# Designing an antibody Fv against ArdA

The target is the antirestriction protein ArdA from *Paenibacillus flagellatus*.

Target sequence: MVEIKVYISNLAKYNDGELVGDWITLPTDSEILESFIEKILGEDDEYAIHDYEAFFSIYEFDNPYKLNELLQQLKSYDSRLIQSLFYNLSSLEDVLRVLGSGEYSCYYDMESMQDVGL

Starting Fv, numbered sequentially along each chain: VH: QVQLVQSGAEVKKPGSSVKVSCKASGYTFNVHAVHWVRQAPGQGLEWMGVIYIGEDITDYNQRFKGRVTITADESTSTAYMELSSLRSEDTAVYYCARTADGKFGLAYWGQGTLVTVSS VL: DIVMTQTPLSLSVTPGQPASISCRSSRSLLSSGGKRRLHWYLQKPGQSPQLLIYKASNRHIGVPDRFSGSGSGTDFTLKISRVEAEDVGVYYCSQTLESPYTFGQGTKLEIK

Computed backbone of the complex, before any changes:
């Protein structure tokens, strides 16, 4: 199963020269994620993703709630299969669509499925 | 669009049990906790408990200790609330609900299920 | 349990006039993350509750800007700047700081 880590930063503090933030592992429950972001933000309103540990690129203003939701849907699939499909599709939404349809032999049978040993 | 569709009204005798279902659609079921809230006729709202589906963790209002069980079936995207040892005071409309993106305010509500407990 | 107390319990308002509902909690509703864990709902006749305000002052999407929330600590207020006929129903505050989550008794708003 796929898990990633993101570092969520308080932007107001960052812009004031303070490093206020922490790491969270995704996927997780939406209320747990919200509680985590609340602790980082305190009275401030804006956060950003300033670091990550993932097999794909994550951008500073990506939505961690949407990312969390996609990863929850991918949770039951083999991480090597997900990575192979992502290599060909470059979009987690498209990986999920292909996995849900069952048609991933069209995408992987040339290179990526051989790579994951299927 | 997010929808929570509950099972139909039920009439029960004291001492029996009721199990109310809440079918979710339009979102990823195991990402969002399902809360249960009830409302007796002419009365206010009472929180019964919550299930964090992906973590398989429940938290119950202790007023219902031992009588309420909240479960979920991920394969059917359905949450359940079972209330046992029913009494006439348990006559109420039972709601399932969830937050918008975990913001703790309950933004999405089922249509409610009337459970009538009478002899 | 955190007790939530609403005042008034009933309110009769002329259309176009303002309305104000108070909610007091038995303990501070400030979370360790600095957010006020207080929410407001409207239950229109025959309907499920609908979220108006979350975390004391944030309007839920689609809620008209005539609704506003304020307050801190233990004392919170919902204001309606100009009451309209569609605002009829019962208003509830609730806390989500600690389990069990609790609601105020409700405030019934009517048009006179």
């Amino acid at each position: 199963m796929v898990e990633i880590k993101v570092y969520i930063s308080n932007l107001a503090k960052y812009n004031d020269g303070e490093l206020v933030g922490d790491w969270i592992t995704l996927p997780t429950d939406s209320e747990i994620l919200e509680s985590f972001i609340e602790k980082i933000l305190g009275e401030d309103d804006e956060y950003a993703i300033h670091d990550y540990e993932a097999f794909f690129s994550i951008y500073e203003f990506d939505n961690p709630y949407k990312l969390n939701e996609l990863l929850q849907q991918l949770k039951s699939y083999d991480s090597r299969l997900i990575q192979s499909l992502f290599y060909n599709l470059s979009s987690l939404e498209d990986v999920l669509r292909v996995l849900g349809s069952g048609e991933y032999s069209c995408y992987y049978d040339m290179e990526s499925m051989q790579d994951v040993g299927l | 669009q997010v929808q929570l569709v509950q099972s139909g009204a039920e009439v029960k005798k004291p001492g029996s049990s009721v199990k109310v279902s809440c079918k979710a659609s339009g979102y990823t079921f195991n990402v969002h906790a399902v809360h249960w809230v009830r409302q007796a006729p002419g009365q206010g709202l009472e929180w019964m408990g919550v299930i964090y589906i992906g973590e398989d963790i429940t938290d119950y209002n202790q007023r219902f200790k031992g009588r309420v069980t909240i479960t979920a079936d991920e394969s059917t995207s359905t949450a359940y609330m079972e209330l046992s040892s029913l009494r006439s005071e348990d006559t109420a409309v039972y709601y399932c609900a969830r937050t918008a993106d975990g913001k703790f305010g309950l933004a999405y509500w089922g249509q409610g299920t009337l459970v009538t407990v009478s002899s | 349990d955190i007790v939530m107390t609403q005042t008034p319990l009933s309110l009769s308002v002329t259309p176009g006039q303002p309305a104000s509902i108070s909610c007091r909690s038995s303990r501070s509703l400030l979370s360790s993350g600095g957010k006020r864990r207080l929410h407001w709902y409207l239950q229109k006749p025959g309907q499920s509750p609908q979220l108006l305000i979350y975390k004391a002052s944030n309007r839920h999407i689609g809620v008209p800007d005539r609704f506003s929330g304020s307050g801190s600590g233990t004392d919170f207020t919902l204001k309606i700047s100009r009451v309209e006929a569609e605002d009829v129903g019962v208003y509830y505050c609730s806390q989500t700081l600690e389990s069990p989550y609790t609601f105020g008794q409700g405030t019934k708003l009517e048009i006179k």

All structures and binding effects here are computational predictions, with no experimental measurements behind them.

## 1. VH His32Tyr

What does tyrosine do at this CDR-H1 position?

Result: The variant is a much poorer predicted binder. Histidine packs against target Ser30 and hydrogen-bonds to it, whereas the tyrosine variant cannot be placed reliably. The larger ring may disrupt that arrangement.

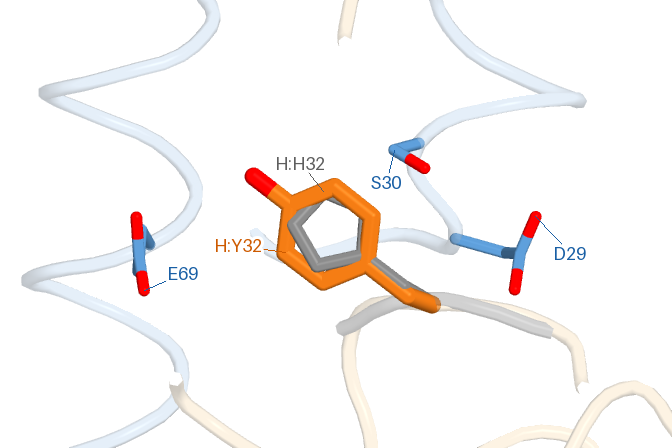
VH His32Tyr near target Asp29, Ser30 and Glu69, with the old side chain gray, the new one orange and target residues blue. In every panel, a dashed line is a polar contact in that particular model; only those that persist from model to model count as bonds in the text.

## 2. VH Gly102Glu

How does glutamate fare in CDR-H3?

Result: The modelled interaction gets far weaker, and no dependable pose emerges. Glycine only grazes target Ser30, Glu31 and Glu34. Glutamate probably brings both crowding and charge repulsion to this acidic spot.

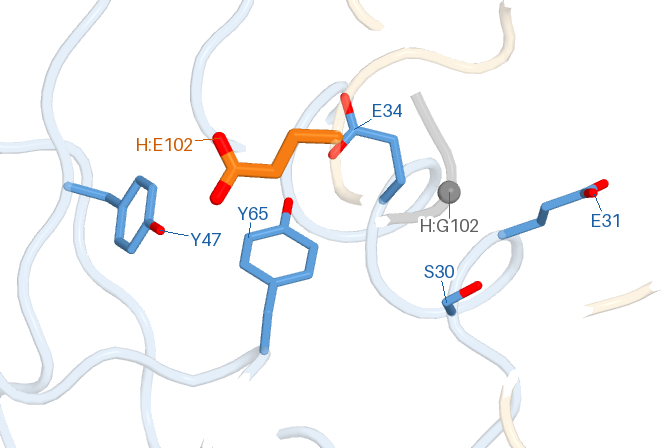
VH Gly102Glu, overlaid on the earlier pose, near target Ser30, Glu31 and Glu34.

## 3. VL Gly33Asp + Gly34Lys

What if two CDR-L1 glycines become charged?

Result: This pair makes a much poorer predicted binder. VL Gly33 originally forms a backbone hydrogen bond with target Gly42, which VL Gly34 just brushes. The variant's pose is uncertain. Added charge or lost flexibility could be responsible, and neither mutation can be singled out.

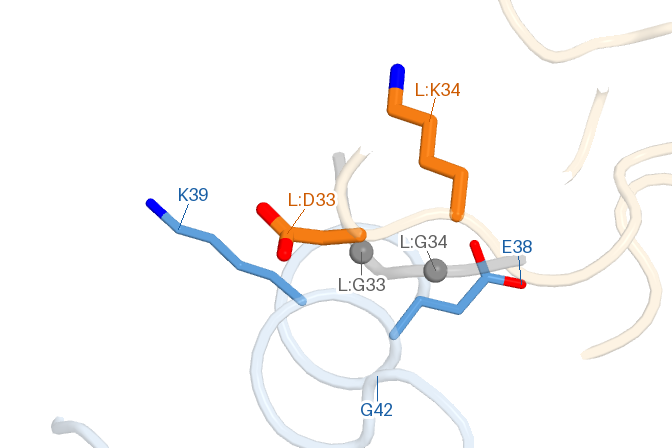
VL Gly33Asp + Gly34Lys near target Glu38, Lys39 and Gly42.

## 4. VH Thr28Ile

What follows from isoleucine in CDR-H1?

Result: The modelled interaction weakens. Threonine packs against and hydrogen-bonds to target Glu69 and Gln73, with its backbone also bonding to Glu69. The variant has no reliable pose, but isoleucine's lack of a hydroxyl is a plausible cause.

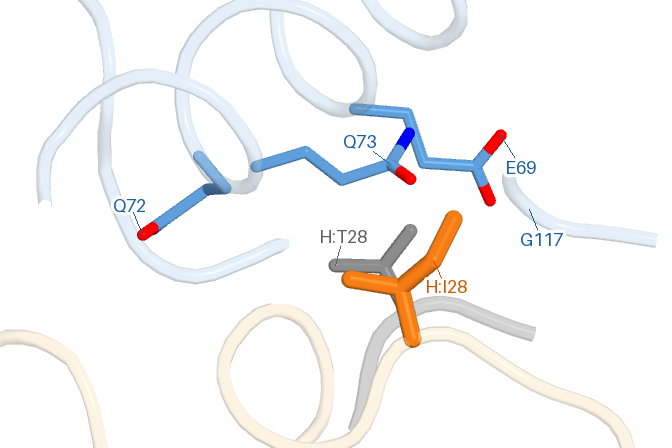
VH Thr28Ile near target Glu69, Gln72 and Gln73.

## 5. VH His32Leu

How does leucine compare with this CDR-H1 histidine?

Result: The variant is a far poorer predicted binder, with no trustworthy pose. Leucine cannot supply histidine's side-chain hydrogen bond to target Ser30. Together with the tyrosine variant, this suggests that the starting design depends on how histidine fits here.

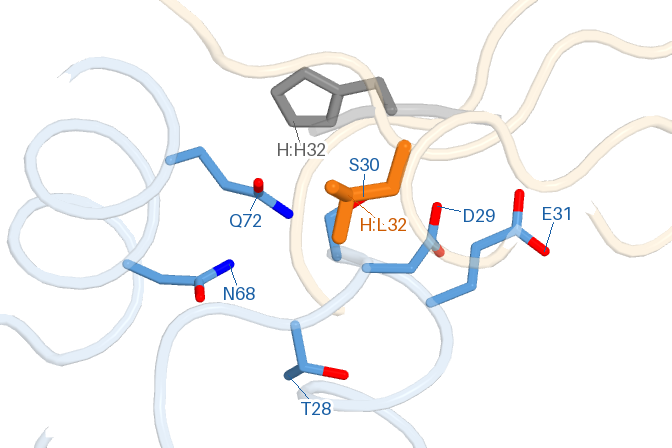
VH His32Leu, overlaid on the earlier pose, near target Asp29, Ser30 and Glu31.

## 6. VH Asn30Thr + Gly102Asp

What happens when CDR-H1 and CDR-H3 change together?

Result: The modelled interaction becomes much weaker. VH Asn30 originally has only slight contact with target Gln72, as VH Gly102 does with target Ser30, Glu31 and Glu34. The new pose is unresolved. Another acid beside those glutamates is suspect, although this pair cannot isolate it.

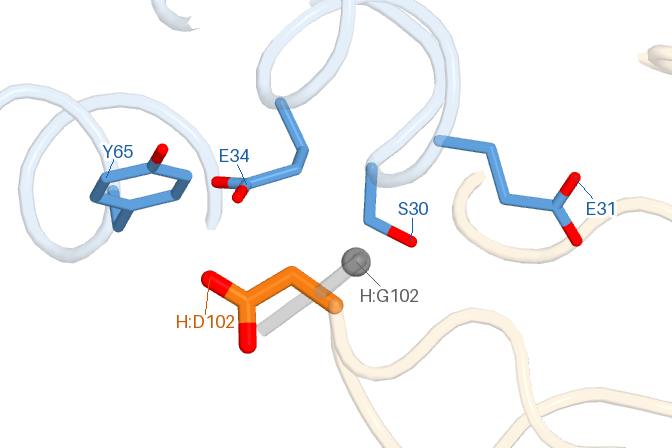
VH Gly102Asp near target Ser30, Glu31 and Glu34.

## 7. VH Asp101Leu

What does trading a CDR-H3 acid for leucine do?

Result: A much poorer predicted binder emerges. Aspartate packs against target Tyr65, and the leucine variant has no dependable placement. That contact does not explain the loss, though aspartate may help shape the loop.

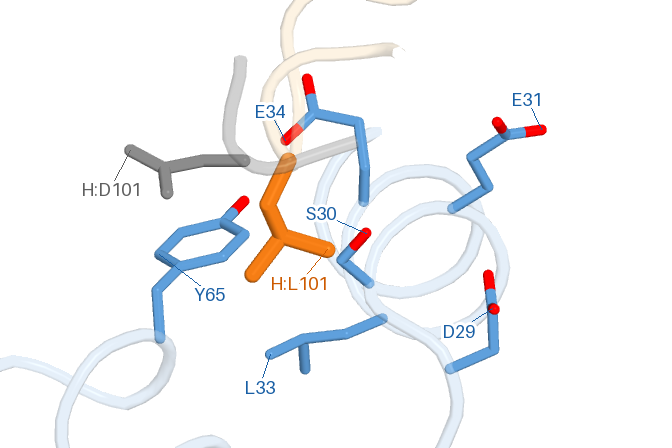
VH Asp101Leu, overlaid on the earlier pose, near target Ser30, Glu31 and Tyr65.

## 8. VL Lys35Arg

Does the choice of basic residue matter in CDR-L1?

Result: The modelled interaction gets stronger, and this variant becomes the best design so far. Both side chains pack against target Glu38 and hydrogen-bond to the backbone of target Gly42 and Asp44. Elsewhere, the VH Gly102 backbone gains a hydrogen bond to target Ser30. The unchanged local contacts leave the gain unexplained, though arginine's broad guanidinium group may reach the carbonyls more easily.

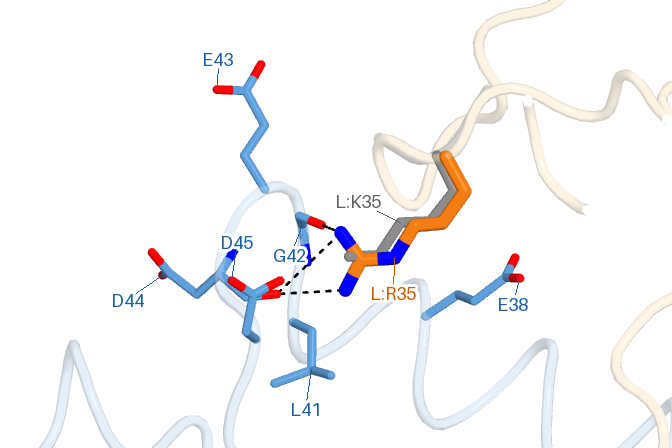
VL Lys35Arg near target Glu38, Gly42 and Asp44.

## 9. VL Gly33Tyr

What does an aromatic ring do in CDR-L1?

Result: The modelled interaction is essentially unchanged, so the mutation is not kept. In the best design so far, glycine only skims target Glu38, Lys39 and Gly42. Tyrosine packs against Glu38 and Lys39 and makes a backbone hydrogen bond with target Glu43.

VH Thr28 and His32 gain hydrogen bonds to target Glu69, and VH Thr99 to target Glu31. However, VH Val31, His32 and Gly102 lose bonds to target Ser30, so the changes may cancel.

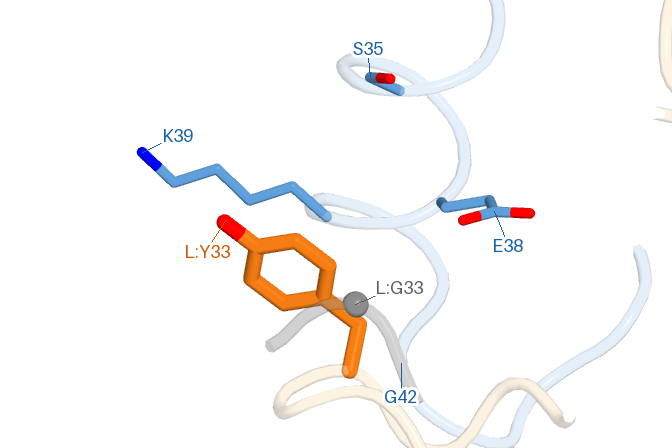
VL Gly33Tyr near target Glu38, Lys39 and Gly42.

## 10. VH Asn30Ser + VL Arg35Tyr

How do serine in CDR-H1 and tyrosine in CDR-L1 fare together?

Result: The variant is a poorer predicted binder than the best design so far. Serine preserves the packing and hydrogen bond that asparagine now has with target Gln72, and adds a backbone bond. Tyrosine still packs against target Glu38 but loses arginine's bonds to target Gly42 and Asp44. Losing these bonds and the positive charge seems the likelier cause, but neither mutation is tested alone.

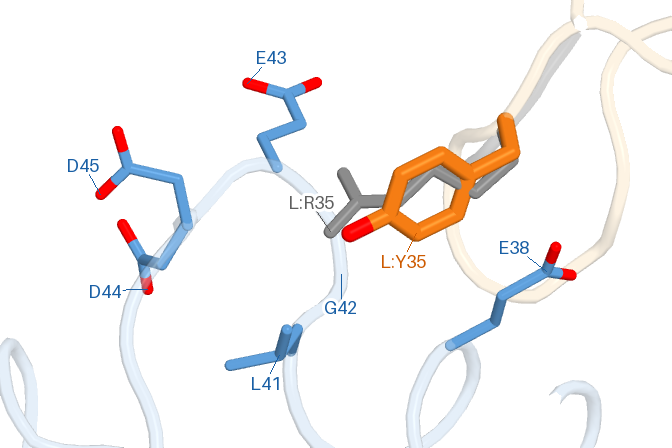
VL Arg35Tyr near target Glu38, Gly42 and Asp44.

## 11. VH Gly102Asp

What does this CDR-H3 aspartate do by itself?

Result: The modelled interaction is far weaker. Glycine's backbone hydrogen-bonds to target Ser30 in the best design so far, while the variant has no reliable pose. Aspartate and glutamate are thus each disfavored alone, possibly through charge, bulk or restricted backbone motion.

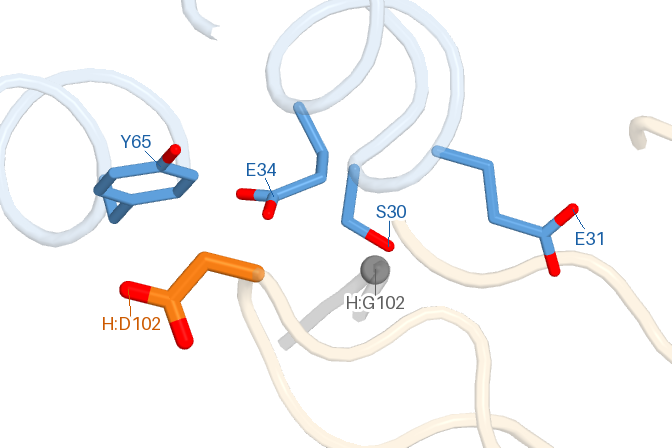
VH Gly102Asp, overlaid on the earlier pose, near target Ser30, Glu31 and Glu34.

## 12. VH Gly54Leu

What happens when a CDR-H2 glycine becomes leucine?

Result: This is a much better predicted binder and becomes the best design so far, retaining VL Arg35. Glycine scarcely reaches target Lys75, whereas leucine packs against Pro27 and Thr28 in a target loop. Covering their nonpolar surfaces probably helps.

The wider interface also shifts. VH framework residue Glu74 gains a salt bridge with target Lys75, and VH Thr99 a hydrogen bond to target Glu31. Target Ser30 now bonds to VH Asp101, losing bonds from VH Val31, His32 and Gly102.

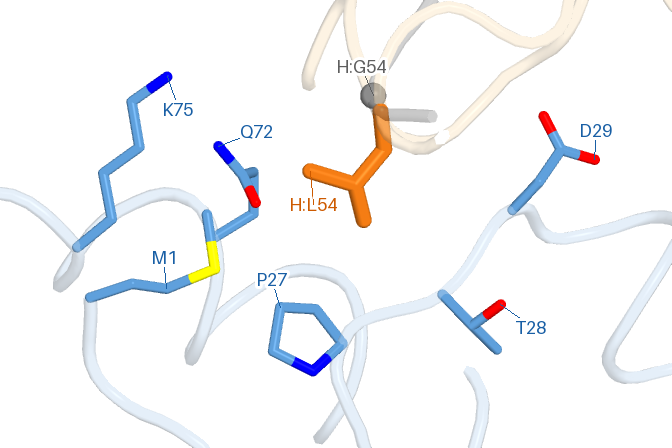
VH Gly54Leu near target Pro27, Thr28 and Lys75.

## 13. VH Phe104Leu + VL Gly33Tyr

What comes of pairing leucine in CDR-H3 with tyrosine in CDR-L1?

Result: The modelled interaction strengthens, and both mutations join the best design so far. Phenylalanine packs against target Glu31, Glu34, Ser35 and Glu38, while the smaller leucine keeps only Glu31 and Glu34. Tyrosine turns glycine's glancing contact with target Lys39 into packing. VH His35 also gains packing against target Glu31, and VH Tyr52 against target Ile32.

The pair may let the surfaces settle closer. Tyrosine alone made little difference before VH Leu54 was present, but VH Phe104Leu is never isolated, so the credit stays with the pair.

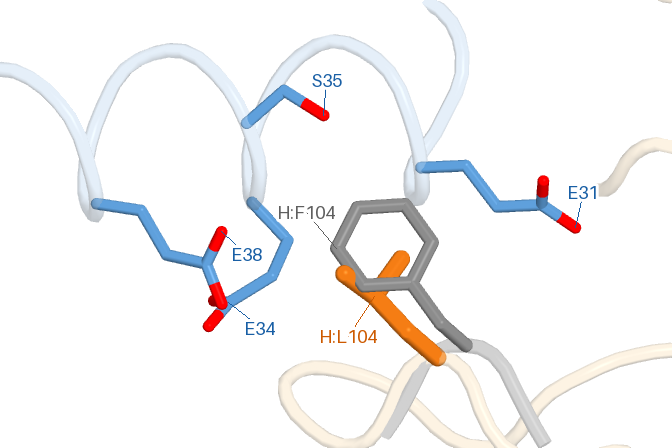
VH Phe104Leu near target Glu31, Glu34, Ser35 and Glu38.

## 14. VH His32Tyr

How does this CDR-H1 mutation fare in the current design?

Result: The variant is about as good a predicted binder as the best design so far, and is not kept. Histidine now only brushes target Asp29, Ser30 and Glu69. Tyrosine packs against Ser30 and Glu69 and hydrogen-bonds to Glu69, as does VH Thr28, without a clear net gain. The mutation that was so costly in the first variant is tolerated here, perhaps because histidine no longer holds Ser30.

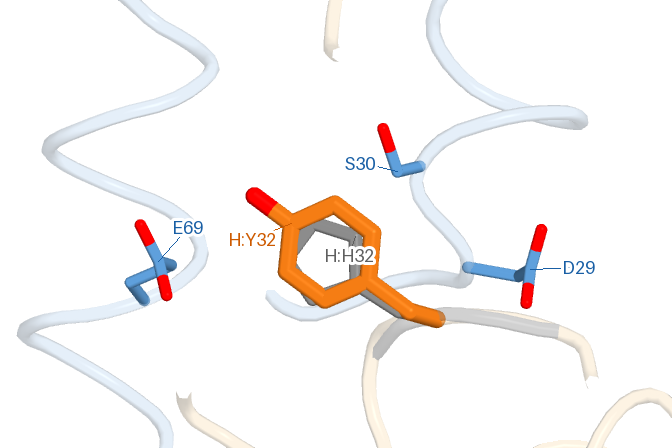
VH His32Tyr near target Asp29, Ser30 and Glu69.

## The resulting design

The best design overall is variant 13, carrying VH Gly54Leu + Phe104Leu and VL Gly33Tyr + Lys35Arg. It is a far better predicted binder than the starting Fv, with a confidently modelled interface.

Its sequence: VH: QVQLVQSGAEVKKPGSSVKVSCKASGYTFNVHAVHWVRQAPGQGLEWMGVIYILEDITDYNQRFKGRVTITADESTSTAYMELSSLRSEDTAVYYCARTADGKLGLAYWGQGTLVTVSS VL: DIVMTQTPLSLSVTPGQPASISCRSSRSLLSSYGRRRLHWYLQKPGQSPQLLIYKASNRHIGVPDRFSGSGSGTDFTLKISRVEAEDVGVYYCSQTLESPYTFGQGTKLEIK

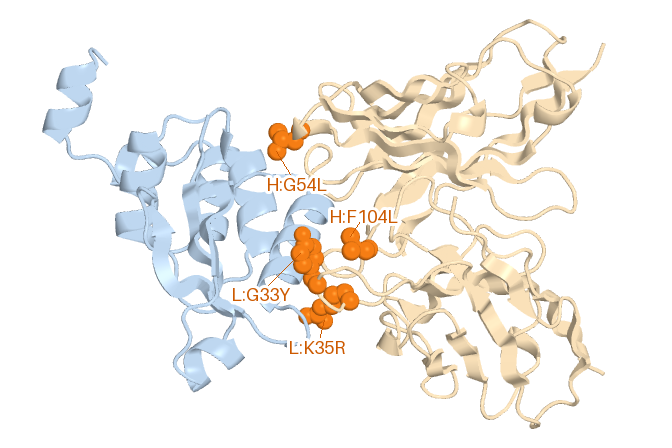
The whole final complex, with the target pale blue, the binder pale orange and side chains that differ from the start as orange spheres.

## What ArdA wants from a binder

The predictions favor positive side chains along the target's acidic helix and the loop that follows. VL Lys55 forms salt bridges with target Glu34 and Glu38, VL Arg37 pairs with Glu38, and VL Arg35 bonds to the backbone of target Gly42 and Asp44.

They also favor nonpolar packing, most clearly VH Leu54 against target Pro27 and Thr28. VH Leu104 against target Glu31 and Glu34 and VL Tyr33 against target Lys39 are supported as a pair.

Polar groups carry much of the rest. VH His35 and Thr99 hydrogen-bond to target Glu31, VH Asp101 and the VH Val31 backbone to target Ser30, and VH Thr28 to target Gln73. VH Glu74 pairs with target Lys75, so a well-placed acid has a role even on this acidic target.

The predictions argue against acids at VH position 102, isoleucine at VH position 28, leucine at VH position 101, and VL Gly33Asp + Gly34Lys. They also favor keeping VH His32 wherever it holds target Ser30.